# Minibinder mutations against the Micromonospora bleomycin resistance protein

Target, bleomycin resistance protein from Micromonospora: MADADTEFHKIIPTLPVRDVSASVRCYVDTLGFTLGGRMGEEFASVFRGEVAEVNIYLRRSPGAFTPAECFVMVTDPDALHAAYARRDVTVVEPPRDTEWGYRQFTIADPDGHLLHLFRHLDRAGGVPD

Starting binder: NSIDELKAKEKYQELMKLFDELFELVKDPGMEEKVIEYREFVDEWLASMKTPKEQIKVLDLQLDNATAAIALYKEKAAQ

The predicted pose of the binder on its target:
């Protein structure tokens, strides 16, 4: 079925957080995101890329929540992992070649939200695009 | 060029309306101060940009961010 008469351009996940200040310190100072904006202790926007290709909203949520998972494509997961290893980053899964064709590693933020940082493996013998 | 300058000006005016709306929504002097701080953060960022095209990129990001903040405070006011 043909898509509607418009194109999708961007998605911005909103992650619930217990402490916006702690999350901003993690994303900005530890993970290398840029602060896009902040409203006190209730809301922050963090991003990477010239046009915020990767953008995450952080919303204070005092109740219980299930941690989210995001796959984030990066140029070089191994280099990023090495940089993070020199910092206080919670690495949940070390870099590996996955059965689904990614080179990836996994980190957790202060609220347990997972970022799977990945690139595509080369397509030797694989399925065409 | 003058087209990009006009676009940046229009987007800035729209953003300032969003900051005014956010200021009215928070209704608390402590949070009103945080709105002013956020506006100053944006103004300083825009002042550091060399071209209207660079300013437009920042303005587009901030229109999204400010809209999301307004949505949050409208949700809080409804509770």
């Amino acid at each position: 079925m043909a898509d509607a008469d418009t194109e999708f351009h961007k998605i911005i996940p909103t992650l619930p957080v217990r402490d916006v200040s702690a999350s901003v310190r993690c994303y900005v100072d530890t993970l290398g995101f840029t602060l896009g904006g902040r409203m006190g202790e209730e809301f922050a926007s963090v991003f990477r890329g010239e046009v915020a290709e990767v953008n995450i909203y952080l919303r204070r949520s005092p109740g219980a929540f299930t941690p989210a998972e995001c796959f984030v494509m990066v140029t070089d997961p191994d280099a990023l992992h090495a940089a993070y290893a020199r910092r206080d980053v919670t690495v949940v899964e070390p870099p590996r070649d996955t059965e689904w064709g990614y080179r990836q590693f996994t980190i957790a933020d202060p609220d347990g939200h997972l970022l799977h940082l990945f690139r595509h493996l080369d397509r030797a013998g694989g399925v065409p695009d | 060029n003058s087209i990009d300058e006009l676009k940046a000006k229009e987007k800035y005016q729209e953003l300032m309306k969003l900051f005014d709306e956010l200021f009215e929504l928070v209704k608390d002097p402590g949070m009103e101060e945080k709105v002013i701080e956020y506006r100053e953060f944006v103004d300083e960022w825009l002042a550091s940009m060399k071209t209207p095209k660079e300013q437009i990129k920042v303005l587009d990001l901030q229109l999204d961010n400010a809209t999301a903040a307004i949505a949050l405070y409208k949700e809080k006011a409804a509770q």

All structures and binding effects here are model predictions, and experiments might show otherwise.

## Contacts around the target's Gly36

The first candidate puts valine in place of the binder's Phe41 (helix 2) and glutamine in place of its Asn65 (helix 3). Phe41 rests on the target's Leu35 and Gly36, while Asn65 hydrogen-bonds to the Gly36 backbone and Ser45. The binder ends up with far worse predicted binding and no reliable placement. Valine may cover too little of the strand, or glutamine may overshoot the hydrogen bonds.

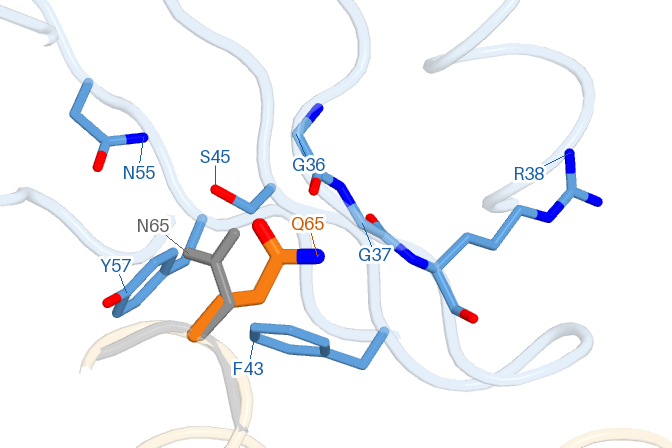
Glutamine in place of Asn65, laid onto the parent's pose near the target's Gly36 and Ser45, with the old side chain gray, the new orange and target residues blue. Each close-up shows one of several predicted models, with close polar atoms joined by dashes; the discussion ignores those that don't recur across predictions.

Next come arginine in place of Tyr38, which lies against the target's Gly37 and Met39, and isoleucine in place of Lys57, which pairs with its Glu50. Modelled with the target, this candidate seems a much weaker binder. Its position is uncertain, and losing either the aromatic face or the salt bridge could be responsible.

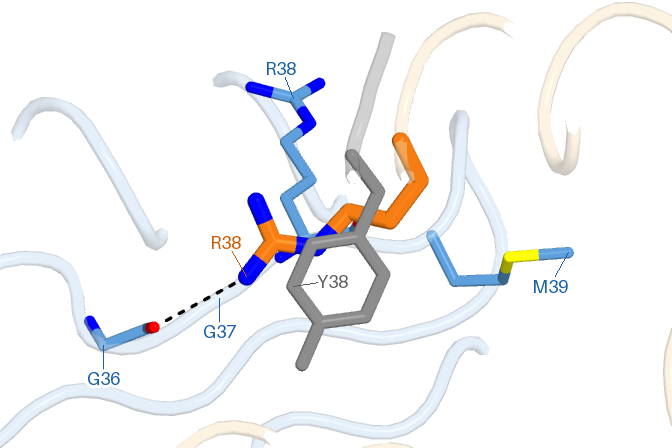
Arginine in place of Tyr38, with the target's Gly36 through Met39.

On helix 3, Gln62 hydrogen-bonds to the target's Gly36 backbone and Glu75 pairs with its Arg59. With asparagine in place of Gln62 and histidine in place of Glu75, the binder is expected to bind far less strongly. No dependable complex emerges. The shorter amide may fall short of the backbone, and histidine lacks the charge that complements arginine.

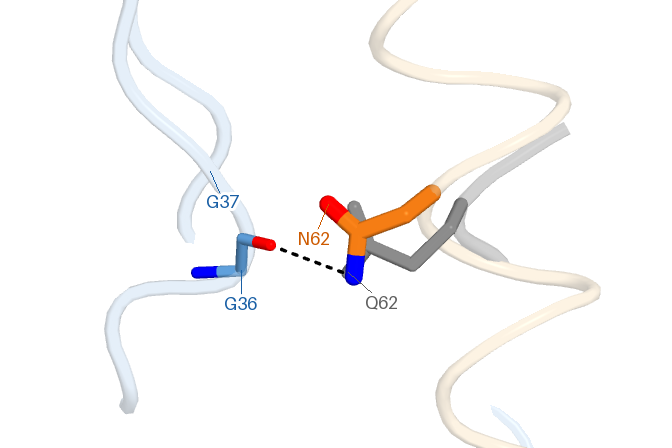
Asparagine in place of Gln62, with the target's Gly36 and Gly37.

## The target's strands and the loop at Gly40

This candidate has tyrosine in place of Lys34, which touches the target's Gly40, and histidine in place of Asp64, whose backbone hydrogen-bonds to the target's Tyr57. Predicted affinity decreases relative to the parent. Both contacts survive and Phe41 also reaches the target's Gly37, so the contacts leave the decline unexplained.

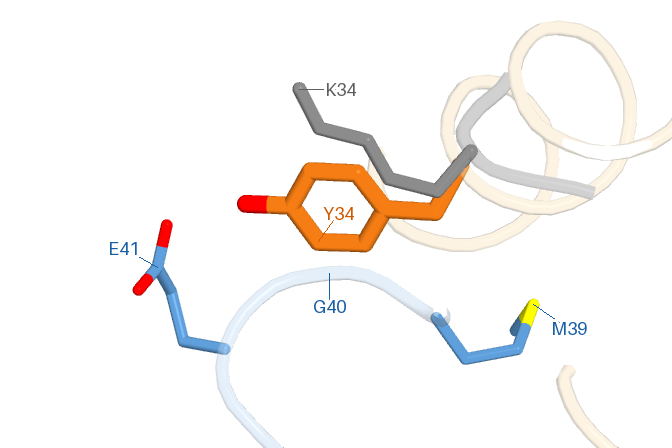
Tyrosine in place of Lys34, with the target's Met39, Gly40 and Glu41.

Leucine in place of Val35, which contacts the target's Met39, comes with asparagine in place of Phe41, over its Leu35 and Gly36. The computed verdict is strongly detrimental, with no trustworthy binding mode. A small amide is probably a poor substitute for the ring, though leucine may also crowd Met39.

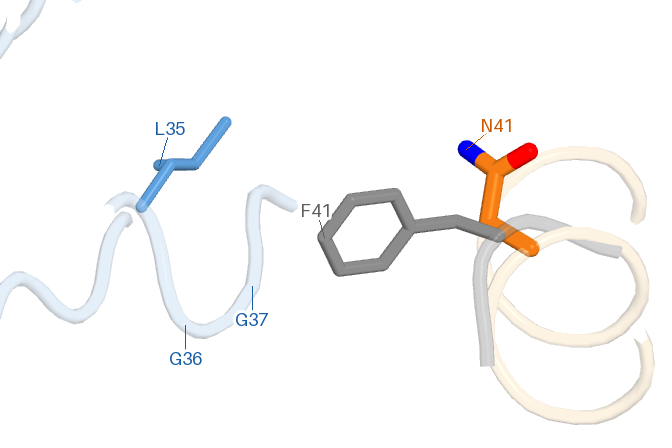
Asparagine in place of Phe41, with the target's Leu35, Gly36 and Gly37.

Here arginine goes in place of Lys17, which has no lasting target contact, and glutamine in place of Lys76, which pairs with the target's Glu42. The upshot is poorer predicted binding. Arg17 stays out of the interface, and Gln76 makes a hydrogen bond where the salt bridge was. The binder's Leu72 gains the target's Phe43, but Asn65 loses its packing against Ser45. The weaker polar pairing may contribute.

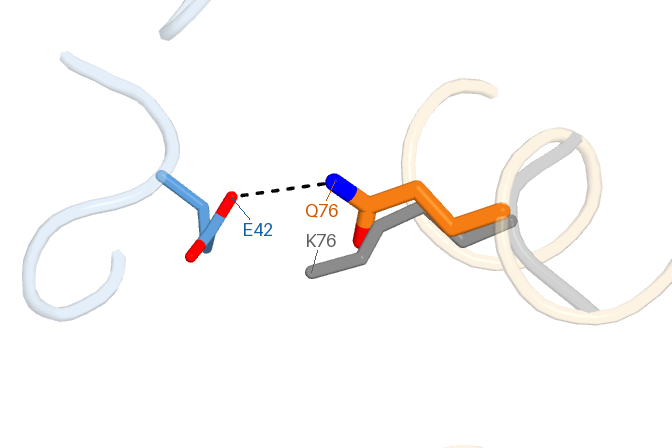
Glutamine in place of Lys76, with the target's Glu42.

The next pair is leucine in place of Phe41, on the target's Leu35 and Gly36, and valine in place of Ala69, on its Phe43. The binder ends up binding far worse in the model and cannot be placed reliably. Hydrophobicity alone may not suffice at 41, since glycines expose backbone that suits a flat ring, but valine's share is unknown.

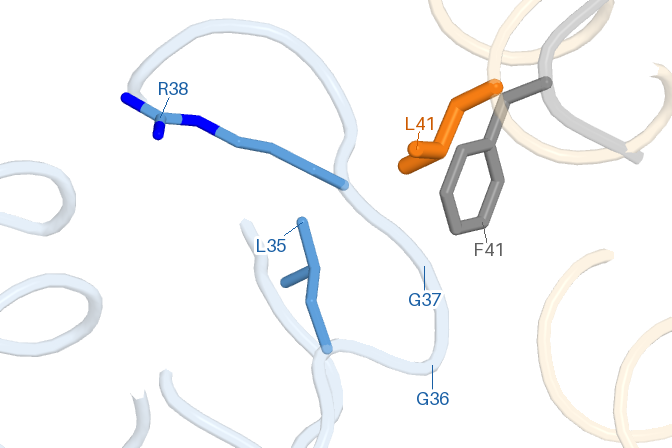
Leucine in place of Phe41, with the target's Leu35 through Arg38.

On helix 2, lysine goes in place of Met31, which only grazes the target's Met39, and aspartate in place of Lys34, beside its Gly40. The modelled candidate appears to be a stronger binder. Lys31 forms a salt bridge with the target's Glu42, Asp34 touches both Met39 and Gly40, and Phe41 extends to Gly37. The new charge pair and broader packing could both help. This candidate becomes the parent.

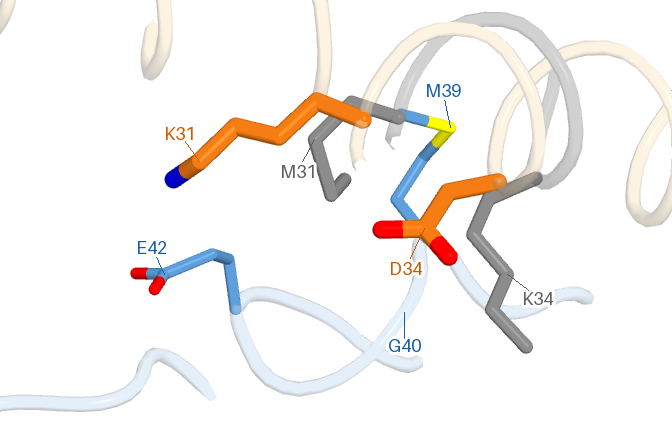
Lysine in place of Met31 and aspartate in place of Lys34, with the target's Met39, Gly40 and Glu42.

## The target's Met39 and the polar contacts of helix 3

Val35 contacts the target's Met39, and Phe41 now spans its Leu35 through Gly37. With aspartate in place of Val35 and histidine in place of Phe41, the binder is predicted to bind much less strongly. The complex is poorly defined, perhaps because both mutations bring polar groups to nonpolar contacts.

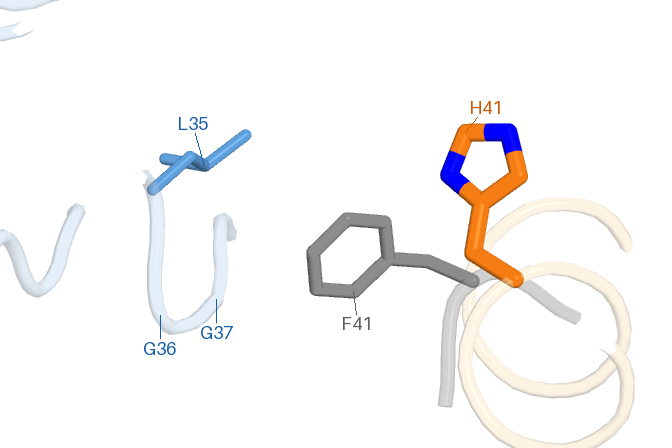
Histidine in place of Phe41, laid onto the parent's pose by the target's Leu35, Gly36 and Gly37.

This candidate carries threonine in place of Leu22, helix 1's contact with the target's Met39, and lysine in place of Gln62, a partner of the Gly36 backbone. Computed affinity falls far below the parent's, and no convincing arrangement appears. Threonine offers less hydrophobic surface, while lysine may fit badly where a neutral amide sat.

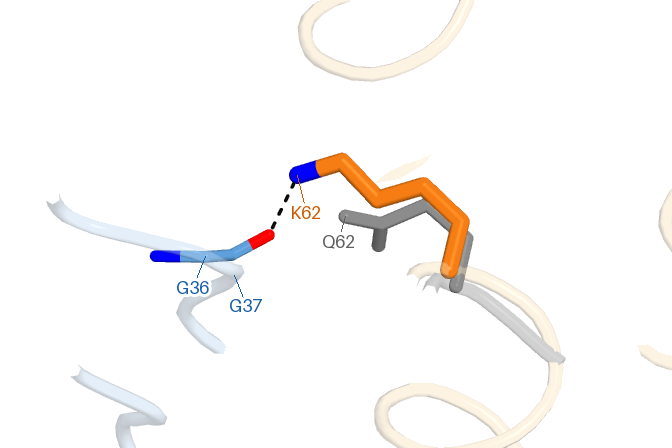
Lysine in place of Gln62, with the target's Gly36 and Gly37.

Arginine in place of Lys57 and glutamine in place of Glu75 alter the residues paired with the target's Glu50 and Arg59, respectively. The prediction is unfavorable. Arg57 touches Glu50 without a salt bridge, despite keeping the charge, and Gln75 only hydrogen-bonds to Arg59. Losing two ion pairs probably outweighs Leu72's added contact with the target's Phe43.

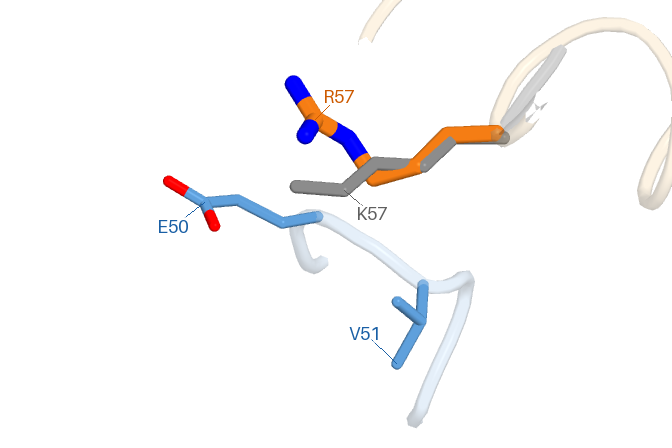
Arginine in place of Lys57, with the target's Glu50 and Val51.

Next are tyrosine in place of Asp64, backbone-bonded to the target's Tyr57, and valine in place of Ala69, against its Phe43. Overall, predicted binding is about unchanged. Tyr64 keeps the backbone bond and reaches the target's Lys10, Val69 adds Met39, and Asn65 bonds to Tyr57. Lost packing against the target's Ser45 and Glu42 may cancel these gains, and the parent stays. Valine's tolerance here points toward Leu41 in the earlier pairing.

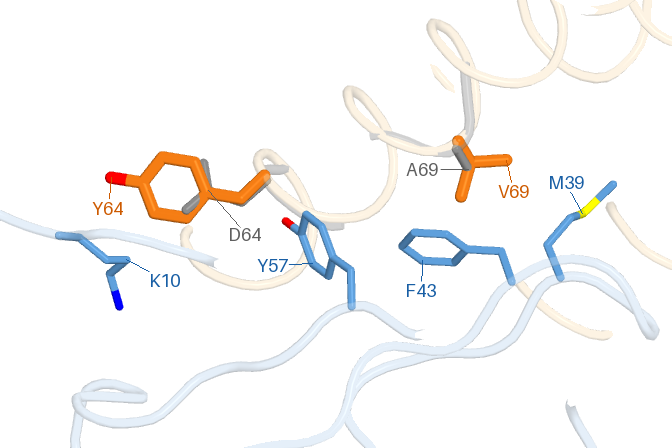
Tyrosine in place of Asp64 and valine in place of Ala69, with the target's Lys10, Met39, Phe43 and Tyr57.

Leucine goes in place of Val26, at the fringe of the target's Met39, and threonine in place of Asp34, which meets Met39 and Gly40. The binder ends up with worse modelled binding. Leu26 remains marginal, Thr34 loses Met39, and Phe41 loses Gly37, suggesting that helix 2 sits less snugly.

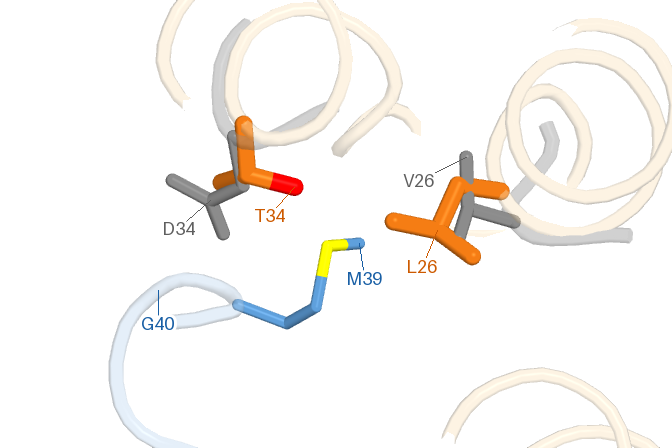
Leucine in place of Val26 and threonine in place of Asp34, with the target's Met39 and Gly40.

## The target surface from Leu35 to Phe47

Methionine in place of Val35, next to the target's Met39, accompanies alanine in place of Phe41, over its Leu35 through Gly37. In the model this seems a far weaker binder, without a settled position. Removing the ring probably uncovers the strand, although the longer methionine could also interfere.

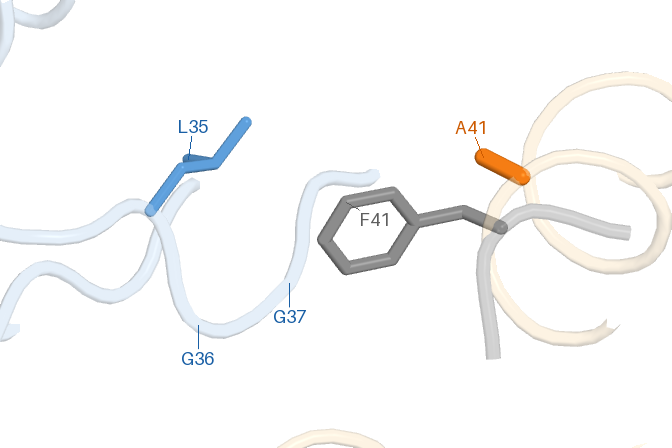
Alanine in place of Phe41, with the target's Leu35, Gly36 and Gly37.

Asp34 touches the target's Met39 and Gly40, while Trp45 covers its Gly36 and Phe47. With isoleucine in place of Asp34 and histidine in place of Trp45, the binder is expected to bind much more weakly. Ile34 keeps both contacts, but His45 makes no lasting ones and Val35 loses Met39. The missing tryptophan surface is the likelier cause.

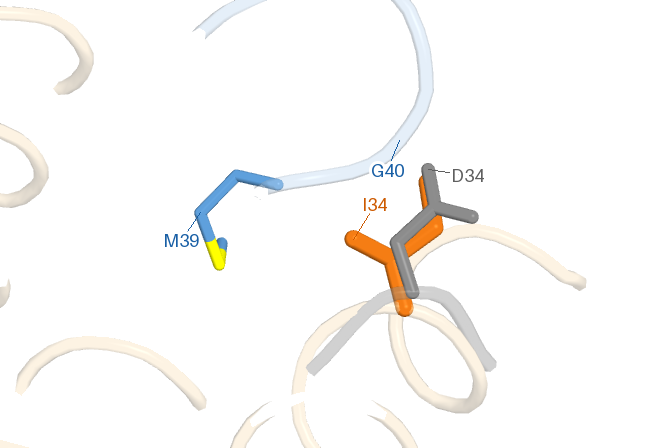
Isoleucine in place of Asp34, with the target's Met39 and Gly40.

This candidate has histidine in place of Phe41, on the target's Leu35 through Gly37, and alanine in place of Leu61, on its Phe47. Predicted affinity drops sharply from the parent's. His41 touches Leu35 and bonds to its backbone but leaves both glycines, Ala61 loses Phe47, and Asn65 loses its Gly36 bond. Scattered new contacts apparently cannot replace this central packing.

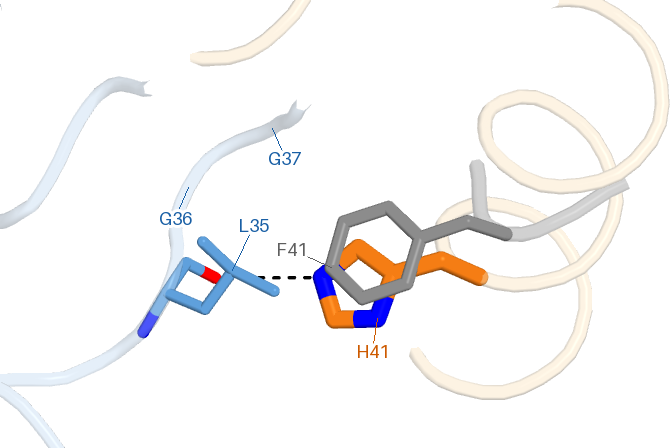
Histidine in place of Phe41, with the target's Leu35, Gly36 and Gly37.

Glutamate in place of Leu22, against the target's Met39, comes with arginine in place of Asn65, bonded to its Gly36 and Ser45. The computed effect is severely detrimental, with no reliable complex. Glutamate suits a methionine neighbor poorly, and arginine may be too long for the asparagine's space.

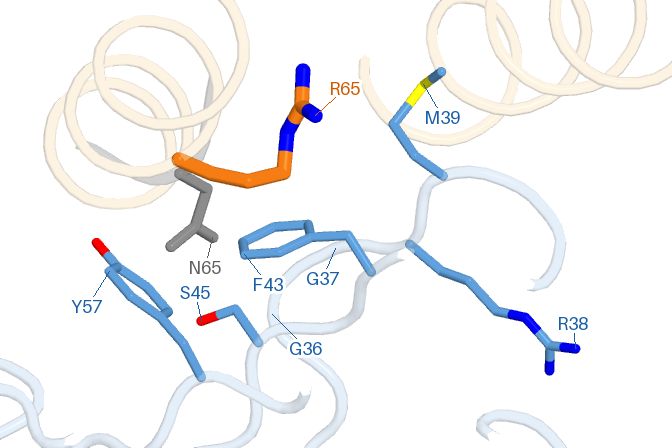
Arginine in place of Asn65, laid onto the parent's pose near the target's Gly36, Phe43, Ser45 and Tyr57.

Alanine goes in place of Val35, against the target's Met39, and leucine in place of Lys76, paired with its Glu42. The result is improved predicted binding. Ala35 keeps Met39, and Leu76 trades the salt bridge for packing against Glu42. The binder's Tyr38 gains the target's Arg38, Asp64 pairs with Lys10, and Asn65 bonds to Asn55 while losing its packing against Ser45. The smaller alanine may let the helices settle closer, though neither mutation is tested alone. Both are kept.

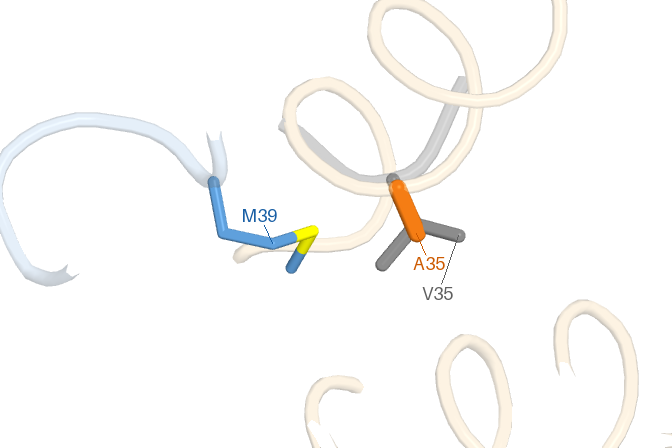
Alanine in place of Val35, with the target's Met39.

## The interface as a whole

The best design carries Lys31, Asp34, Ala35 and Leu76. It is confidently modelled and predicted to bind far better than the starting binder.

Final binder: NSIDELKAKEKYQELMKLFDELFELVKDPGKEEDAIEYREFVDEWLASMKTPKEQIKVLDLQLDNATAAIALYKELAAQ

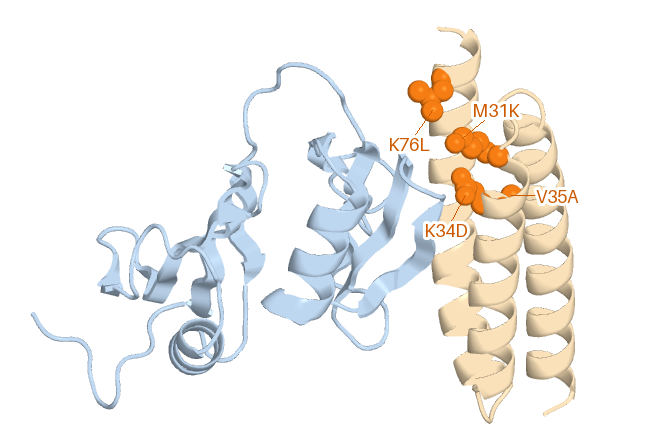
The final complex, with the target pale blue, the binder pale orange and side chains that differ from the start as orange spheres.

Because mutations come in pairs, preferences at single positions are inferences. The predictions favor large aromatics at binder positions 38, 41 and 45, covering the target's glycine-rich strand. Every candidate lacking Phe41 fares far worse. They also favor nonpolar Leu22 and Ala35 against the target's Met39, Leu61 against its Phe47, and Gln62 and Asn65 as amides of the right length for its Gly36 backbone.

Toward the edges, the predictions favor the binder's Lys57, Asp64 and Glu75 opposite the target's Glu50, Lys10 and Arg59, with aspartate at 34. Positions 64 and 69 show some tolerance. Charge near the target's Glu42 seems optional, since Leu76 serves there and Lys31's salt bridge is not among the final contacts. The changes to avoid, on these predictions, are shrinking the aromatics, resizing the amides, adding charge to the nonpolar contacts on Met39, and breaking the ion pairs with Glu50 and Arg59.